# Substitutions in a minibinder against a MarR family protein

The target is a MarR family protein from Bacillota.

Target sequence: MLQSGNFIRLQESFTELIKNYRETYRSSMLDELEWSDLTFKQFVYLDTILKMNKPTYSEIAKKFNITKPSVTAMVNKLIGLGYLERVQSVDDRRVYHISVGAKGRIMLAIEHNSVTGFAQQITSSLTEAEATTYIALTKKINAQYIPKKN

Starting binder: SESEEKDDLEMELLGIVFTLLKIQIAILETIKQEMDEKEKNGEKLSEDEEKMYEEIEEVMEEQKEKIKEVYKELIEVVKKDDEEEDEEDDD

Backbone model:
């Protein structure tokens, strides 16, 4: 059972980890480009649309289970910011396909690369024994918090 | 707008959880890649290293499932306010 003081130290360690990640890796790349960061809502739209591979407005609305006017407002905002692009369908002029533009792909790449680089820096500071302990502790924690069925 | 503000806060909190899971998975992948490189260079993994490799894969699969669950919740929070005007539908 975790002691009260150790619980507080663990919480503080996670908070500091996220702060270091955001301030060390992600923020520095954005500062060099002089770009504002995505909100998490904007990130979810970008990432989901990329994974859907050129979806229509209707397909995006279905994916998020929201109205098409709501999707249209956000997608058009992201097009205006340069993250998304819209191309009229050759087969049906009333249909548009939405894709992630170059700026959007760079933003998603920054997210991926910064996470990977941060993880590599953490791992390079660990001994083999510490890595073994980390894996064992993660497995132990996961076993304690597996939800019971029904 | 109060509903939008609540959704934005919930989105930020779920985003933090999502990021932590991604960092954890990336750490496990990095450790695994070091062992993959050892085998690629013709070195044989010790019995302990083989056991650790299998444990890494097990934990990674568990964490990948958790990240999928968090992503589903992120999608659920994306719901839009029905008060938006509808003037420029493509359909």
């Amino acid at each position: 059972m975790l002691q009260s003081g150790n619980f507080i130290r663990l919480q503080e360690s996670f908070t500091e980890l996220i702060k270091n990640y955001r301030e060390t890796y992600r923020s520095s790349m954005l500062d060099e480009l002089e770009w504002s960061d995505l909100t998490f809502k904007q990130f979810v739209y970008l990432d989901t649309i990329l994974k859907m591979n050129k979806p229509t407005y209707s397909e995006i609305a279905k994916k998020f289970n929201i109205t098409k006017p709501s999707v249209t407002a956000m997608v058009n905002k992201l097009i205006g910011l340069g993250y998304l692009e819209r191309v009229q369908s050759v087969d049906d002029r009333r249909v548009y396909h939405i894709s992630v533009g170059a700026k959007g792909r760079i933003m998603l790449a920054i997210e991926h690369n910064s996470v990977t680089g941060f993880a590599q820096q953490i791992t390079s500071s660990l001994t083999e024994a510490e890595a073994t302990t980390y894996i064992a502790l993660t497995k132990k924690i996961n076993a304690q918090y597996i939800p019971k069925k029904n | 707008s109060e509903s939008e503000e609540k959704d934005d806060l919930e989105m930020e909190l779920l985003g933090i959880v999502f990021t932590l899971l991604k960092i954890q998975i990336a750490i496990l992948e990095t450790i695994k890649q070091e062992m993959d490189e050892k085998e690629k260079n013709g070195e044989k993994l010790s019995e302990d290293e083989e056991k650790m490799y299998e444990e890494i894969e097990e934990v990674m699969e568990e964490q990948k499932e958790k990240i999928k669950e968090v992503y589903k919740e992120l999608i659920e929070v994306v719901k839009k306010d029905d008060e938006e005007e509808d003037e420029e539908d493509d359909d």

Every structure and binding outcome described here is computed rather than measured.

Round 1. I16E+I75F changes both binder helices. I16 in helix 1 rests on target I18, and I75 in helix 2 on target F64. Swap in this pair and the predicted result is a stronger binder, which becomes the running best. E16 still meets target I18, while F75 spreads over target V44, Y45 and F64. The ring probably covers this hydrophobic patch better, though either substitution could contribute.

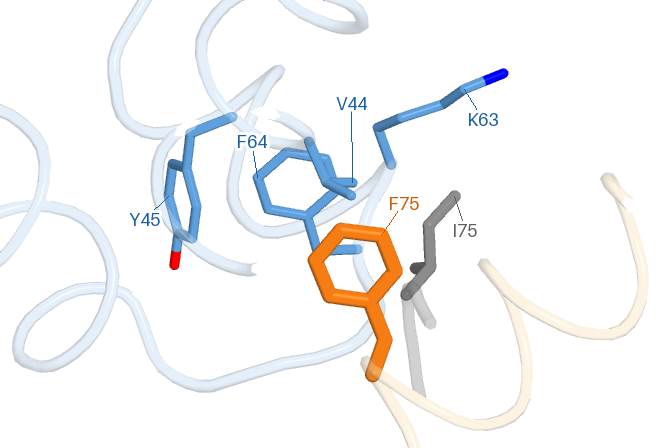
I75F beside target V44, Y45, K63 and F64, with the old side chain gray, the new one orange and target residues blue. Each close-up shows one of several predicted models, with close polar atoms joined by dashes; only those that persist from model to model count as bonds in the text.

Round 2. E34D+L74Q replaces E34 in helix 1, which grazes target T123, and L74 in helix 2, which lies against target F40, K41 and V44. This variant is dropped, with far worse predicted binding. D34 has no lasting contact, and Q74 stays against target F40 and V44. A polar amide may be costly to bury there.

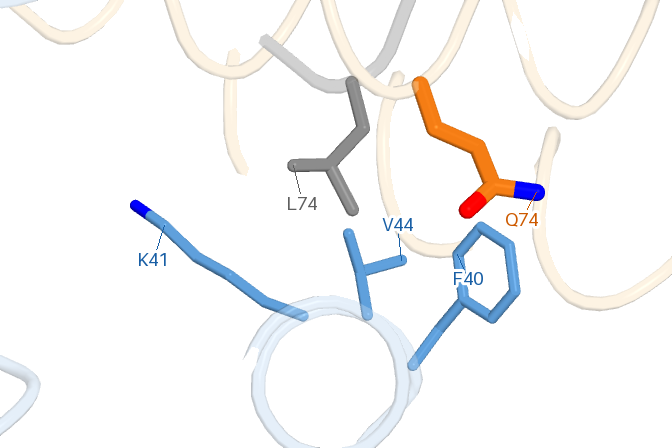
L74Q with target F40, K41 and V44.

Round 3. E55R+E62N alters helix 2, where E55 forms a salt bridge with target K139 and E62 hydrogen-bonds to target N142. There is reason to expect much weaker binding, so the running best stands. R55 puts a positive charge beside target K139, and N62 loses the hydrogen bond. Turning attraction into repulsion is the likelier cause.

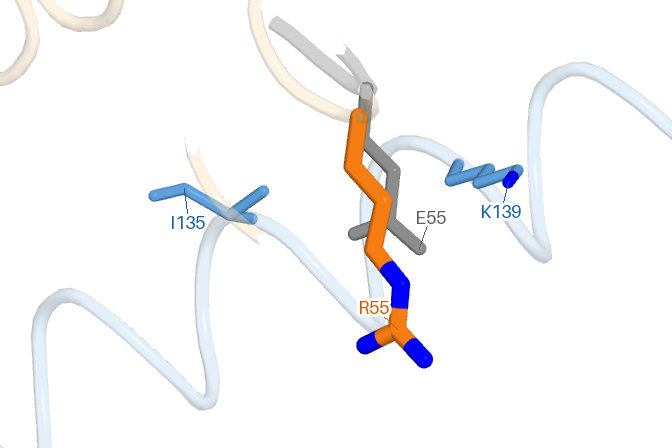
E55R with target I135 and K139.

Round 4. E49S+V59A shortens two helix 2 residues: E49, near the similarly charged target E128, and V59, against target T138 and K139. Predicted affinity is about unaltered, and the pair is not kept. S49 makes no lasting contact, and A59 only brushes the target. Relieved repulsion may offset lost packing, or neither may matter much.

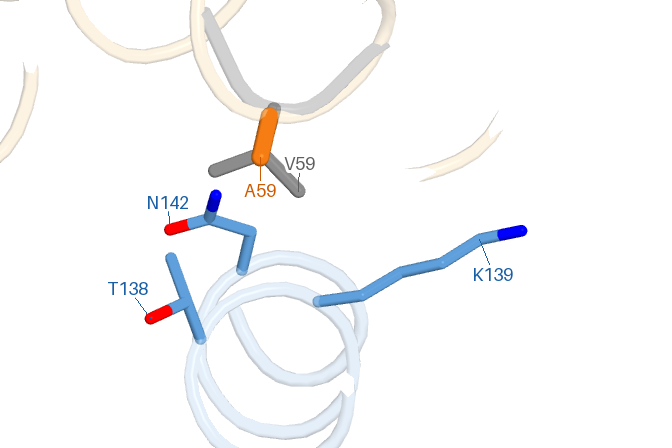
V59A with target T138, K139 and N142.

Round 5. I31P+E49D changes I31, which touches target I135 from helix 1, and E49, near target E128. With these installed, the binder is expected to prove far inferior, and both are discarded. No reliable bound arrangement emerges, so contacts cannot explain the result. Proline lacks the backbone hydrogen-bond donor a helix needs and probably disrupts helix 1.

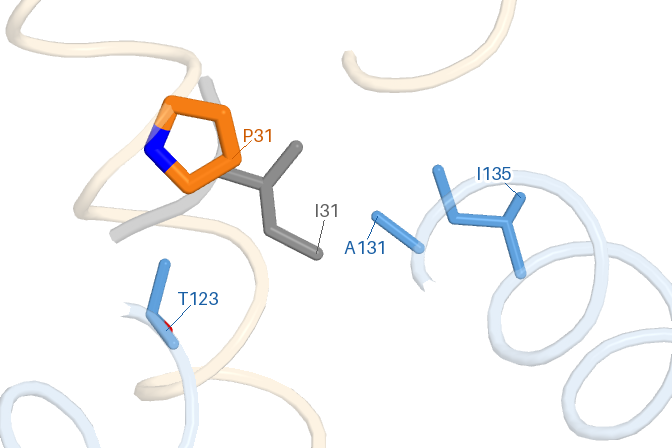
I31P with target T123, A131 and I135.

Round 6. I27M+M52L exchanges hydrophobic residues. I27 in helix 1 contacts target A119, I122 and Y134, while M52 in helix 2 contacts target T132 and I135. Swap them in and modelled binding ends up stronger, giving a new running best. Both positions keep their partners, and binder Q24 gains hydrogen bonds to target Y134 and T138. Reshaped packing may let the glutamine settle into place.

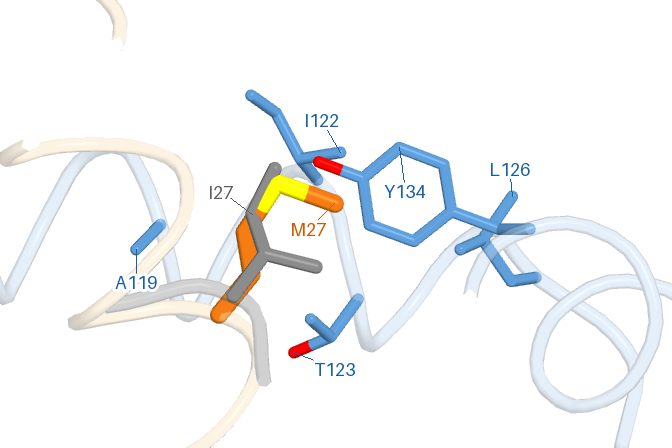
I27M with target A119, I122, T123, L126 and Y134.

Round 7. L28Q+D82F replaces L28 in helix 1, which leans on target I135, and D82 in helix 2, which hydrogen-bonds to target T67 and S70. The variant is one to drop, as it is predicted to bind worse. Q28 only skims the target, while F82 reaches target Y45, F64, I66 and M74. This new packing apparently cannot repay the lost leucine contact and hydrogen bonds.

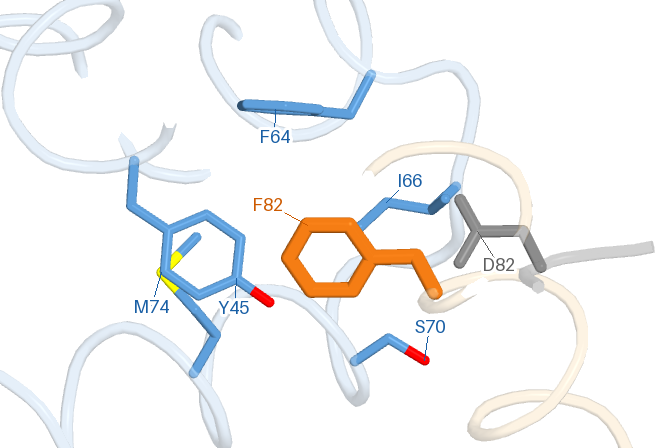
D82F with target Y45, F64, I66, S70 and M74, the old binder laid onto the new pose.

Round 8. I23M+M27Y alters helix 1, where I23 meets target Y21 and F118, and M27 meets target A119, I122 and Y134. Expect this to make binding far weaker, leaving the running best in place. M23 adds target L17, and Y27 trades target A119 and I122 for T123 and L126. Binder Q24 loses both hydrogen bonds, suggesting that the longer or bulkier side chains crowd this region.

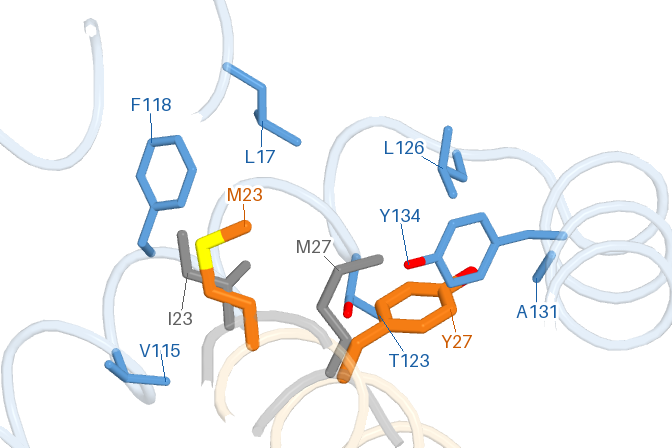
M27Y and I23M with target L17, F118, T123, L126 and Y134.

Round 9. I23V+L74A trims I23, against target Y21 and F118, and L74, against target F40, K41 and V44. Predicted affinity is improved, and this becomes the running best. V23 keeps target F118, A74 makes only glancing contact, and binder D7 now meets target T39 and F40, hydrogen-bonding to the latter's backbone. Smaller side chains may let the binder seat better, though their separate effects are unknown.

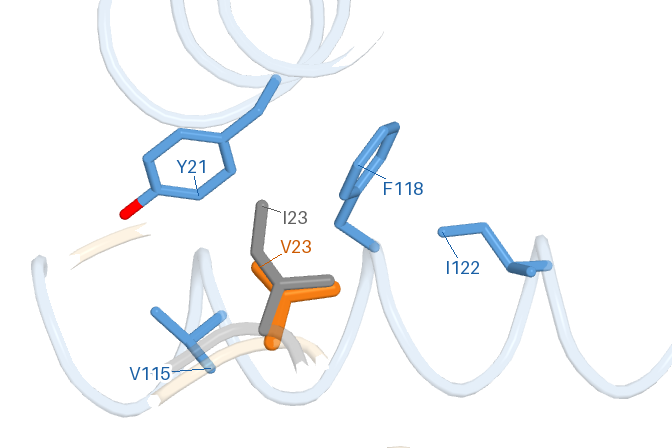
I23V with target Y21, V115, F118 and I122.

Round 10. K22R+T30N changes helix 1 residues that touch target V115 and T123, respectively. With both installed, the binder is predicted to prove roughly equivalent, so neither is kept. The contacts persist, the arginine adds a salt bridge to target E111, and N30 hydrogen-bonds to target T123. These bonds may merely replace ones made with water.

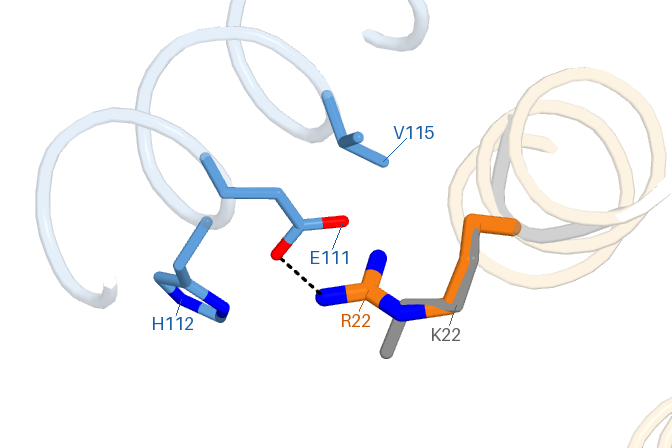
K22R with target E111, H112 and V115.

Round 11. T30N+D86E revisits T30, against target T123, and lengthens D86 in helix 2, which grazes target T67. Swap these in and computed binding ends up much like that of the running best, which stays. N30 again hydrogen-bonds to target T123, while E86 has no lasting partner. The extra bond again seems to add little.

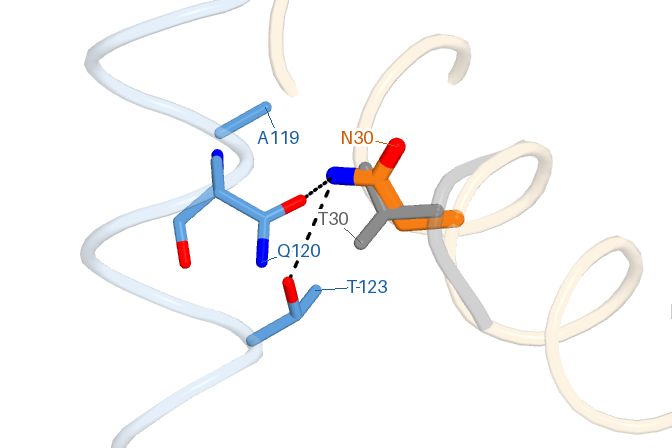
T30N with target A119, Q120 and T123.

Round 12. E16M+E62T removes two charges. Binder E16 touches target I18 and forms a salt bridge with target R22, while E62 hydrogen-bonds to target N142. The variant brings no clear predicted gain or loss and is set aside. M16 and T62 still touch target I18 and N142, respectively, so the two polar links appear dispensable.

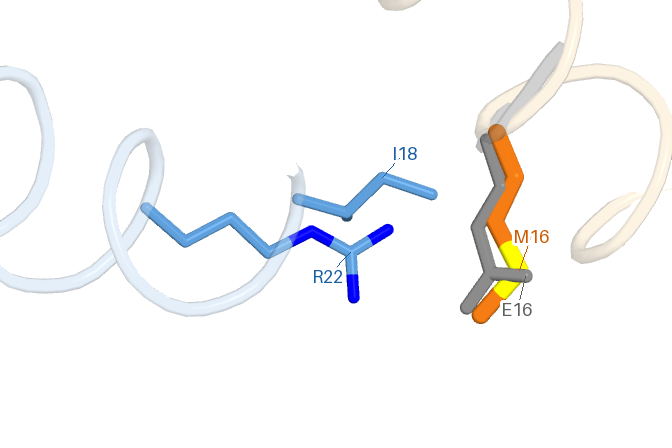
E16M with target I18 and R22.

Round 13. M11I+K79A replaces M11 in helix 1, against target F40 and K41, and K79 in helix 2, against target N65. There is reason to expect much weaker binding, and the pair is rejected. I11 keeps the same partners and A79 meets target F64, but binder D7 loses its hold on target T39 and F40. Branched isoleucine may displace this end of the binder, though K79A could share the blame.

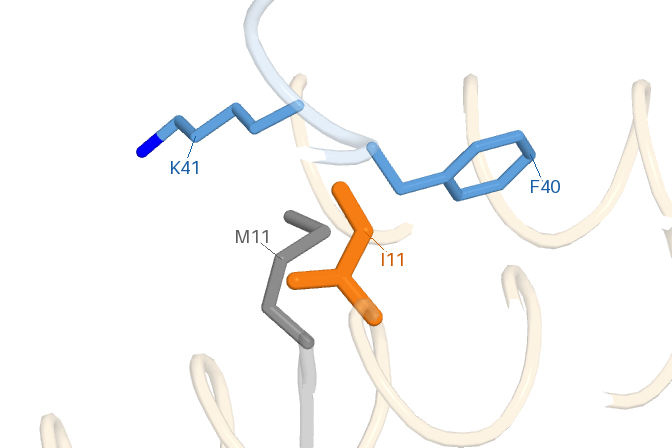
M11I with target F40 and K41.

Round 14. Q24L+E69Q changes Q24 in helix 1, hydrogen-bonded to target Y134 and T138, and E69 in helix 2, which has no lasting target contact. Predicted affinity is compromised, so the running best stands. L24 touches target Y134 and keeps a backbone hydrogen bond with it, Q69 stays unengaged, and binder D7 again loses contacts. The likely cost is that leucine's side chain cannot hydrogen-bond to the two target hydroxyls.

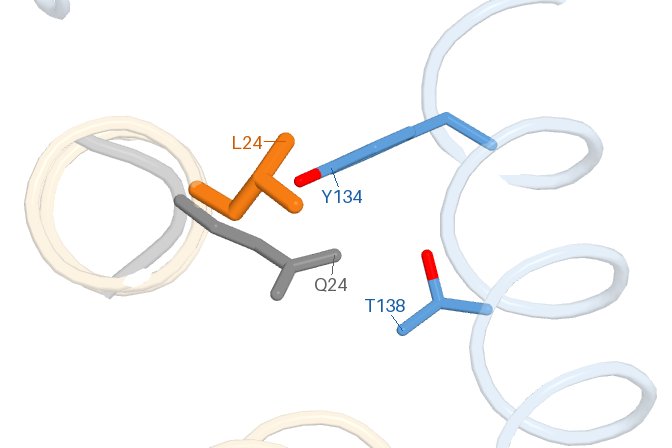
Q24L with target Y134 and T138.

Round 15. L20Y+K66A replaces L20 in helix 1, against target L17 and I18, and K66 in helix 2, hydrogen-bonded to target N142. With these installed, the binder is expected to prove about equivalent and is not carried forward. Y20 retains only target L17, and A66 loses contact. The lysine's bond may be worth little, unless the tyrosine compensates.

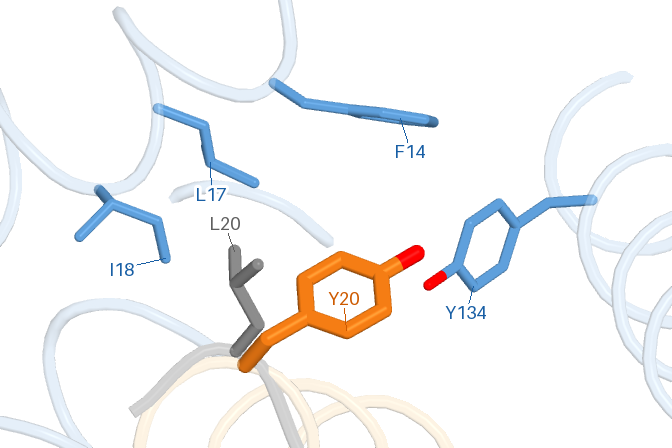
L20Y with target F14, L17, I18 and Y134.

Round 16. V23D+A26S makes helix 1 more polar. V23 rests on target F118, and A26 brushes target V115, T116 and A119. Swap in the pair and predicted binding ends up far weaker, so it is discarded. S26 keeps the same light contacts, but D23 leaves target F118 for I18, and binder E16 loses its partners. A charge probably suits this hydrophobic site poorly.

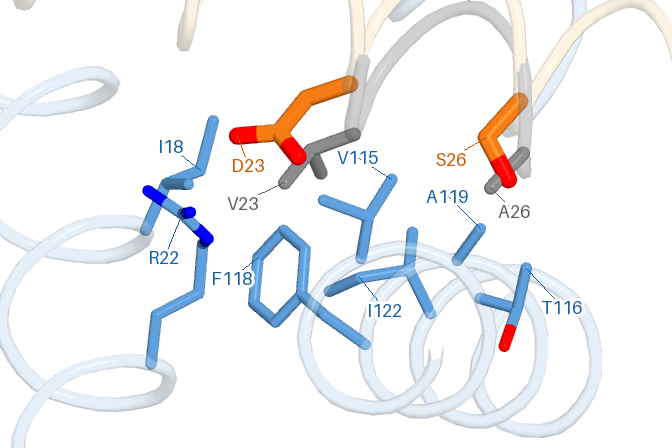
V23D and A26S with target I18, V115, T116, F118 and A119.

Round 17. E34N+L52W changes E34, which grazes target T123, and L52, against target T132 and I135. The variant offers no real predicted gain or loss, and the running best stays. N34 remains marginal, while W52 extends to target A136 and K139. That added packing may be offset as binder Q24 loses its hydrogen bond to target Y134, and binder E58 its salt bridge to target K139.

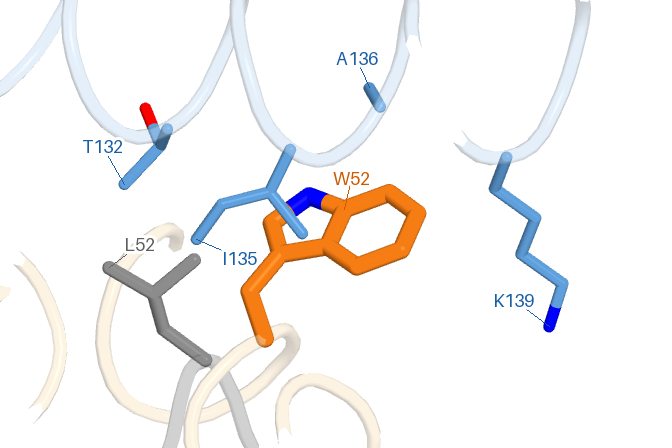
L52W with target T132, I135, A136 and K139.

Round 18. T30D+E62D replaces T30, against target T123, and E62, hydrogen-bonded to target N142. Predicted affinity is essentially unaltered, and the pair is not kept. D30 hydrogen-bonds to target T123, while D62 scarcely reaches target N142. Both positions seem tolerant, as in earlier rounds.

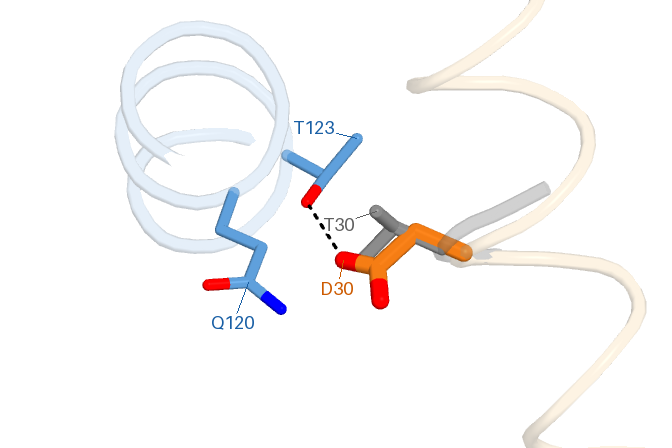
T30D with target Q120 and T123.

The overall best design comes from round 9 and carries I16E+I23V+I27M+M52L+L74A+I75F. It is predicted to bind far better than the starting design, with a confidently modelled interface.

Final binder: SESEEKDDLEMELLGEVFTLLKVQIAMLETIKQEMDEKEKNGEKLSEDEEKLYEEIEEVMEEQKEKIKEVYKEAFEVVKKDDEEEDEEDDD

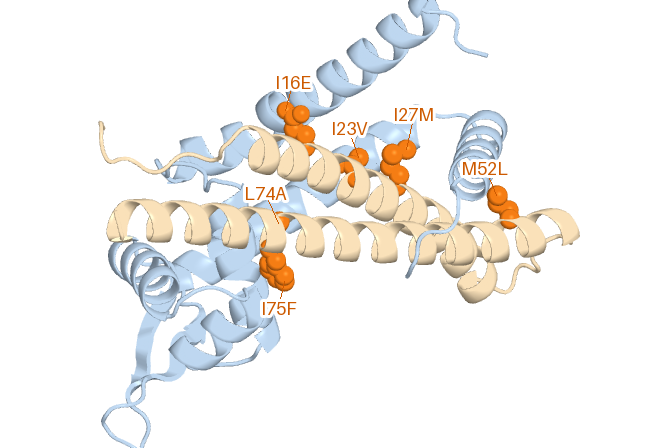
The whole final complex, with the target pale blue, the binder pale orange and side chains that differ from the start as orange spheres.

The predictions favor a binder that covers two hydrophobic regions with well-sized side chains. In helix 1, that means compact V23 on target F118, flexible M27 among target A119, I122 and Y134, and L28 on target I135, joined there by L52 from helix 2. In the other region, it means M11 on target F40 and K41, a small A74, and aromatic F75 against target V44 and F64.

The polar links that seem worth preserving are binder Q24 with target Y134 and T138, E55 with target K139, D7 with the backbone of target F40, and possibly D82 with target T67 and S70. Binder positions 22, 30, 62 and 66 appear more forgiving.

The predictions disfavor charge at binder position 23, extra bulk at 23 and 27 together, glutamine at 28 or 74, proline within helix 1, and a positive charge facing target K139. Because substitutions always come in pairs here, each single-position preference remains an inference.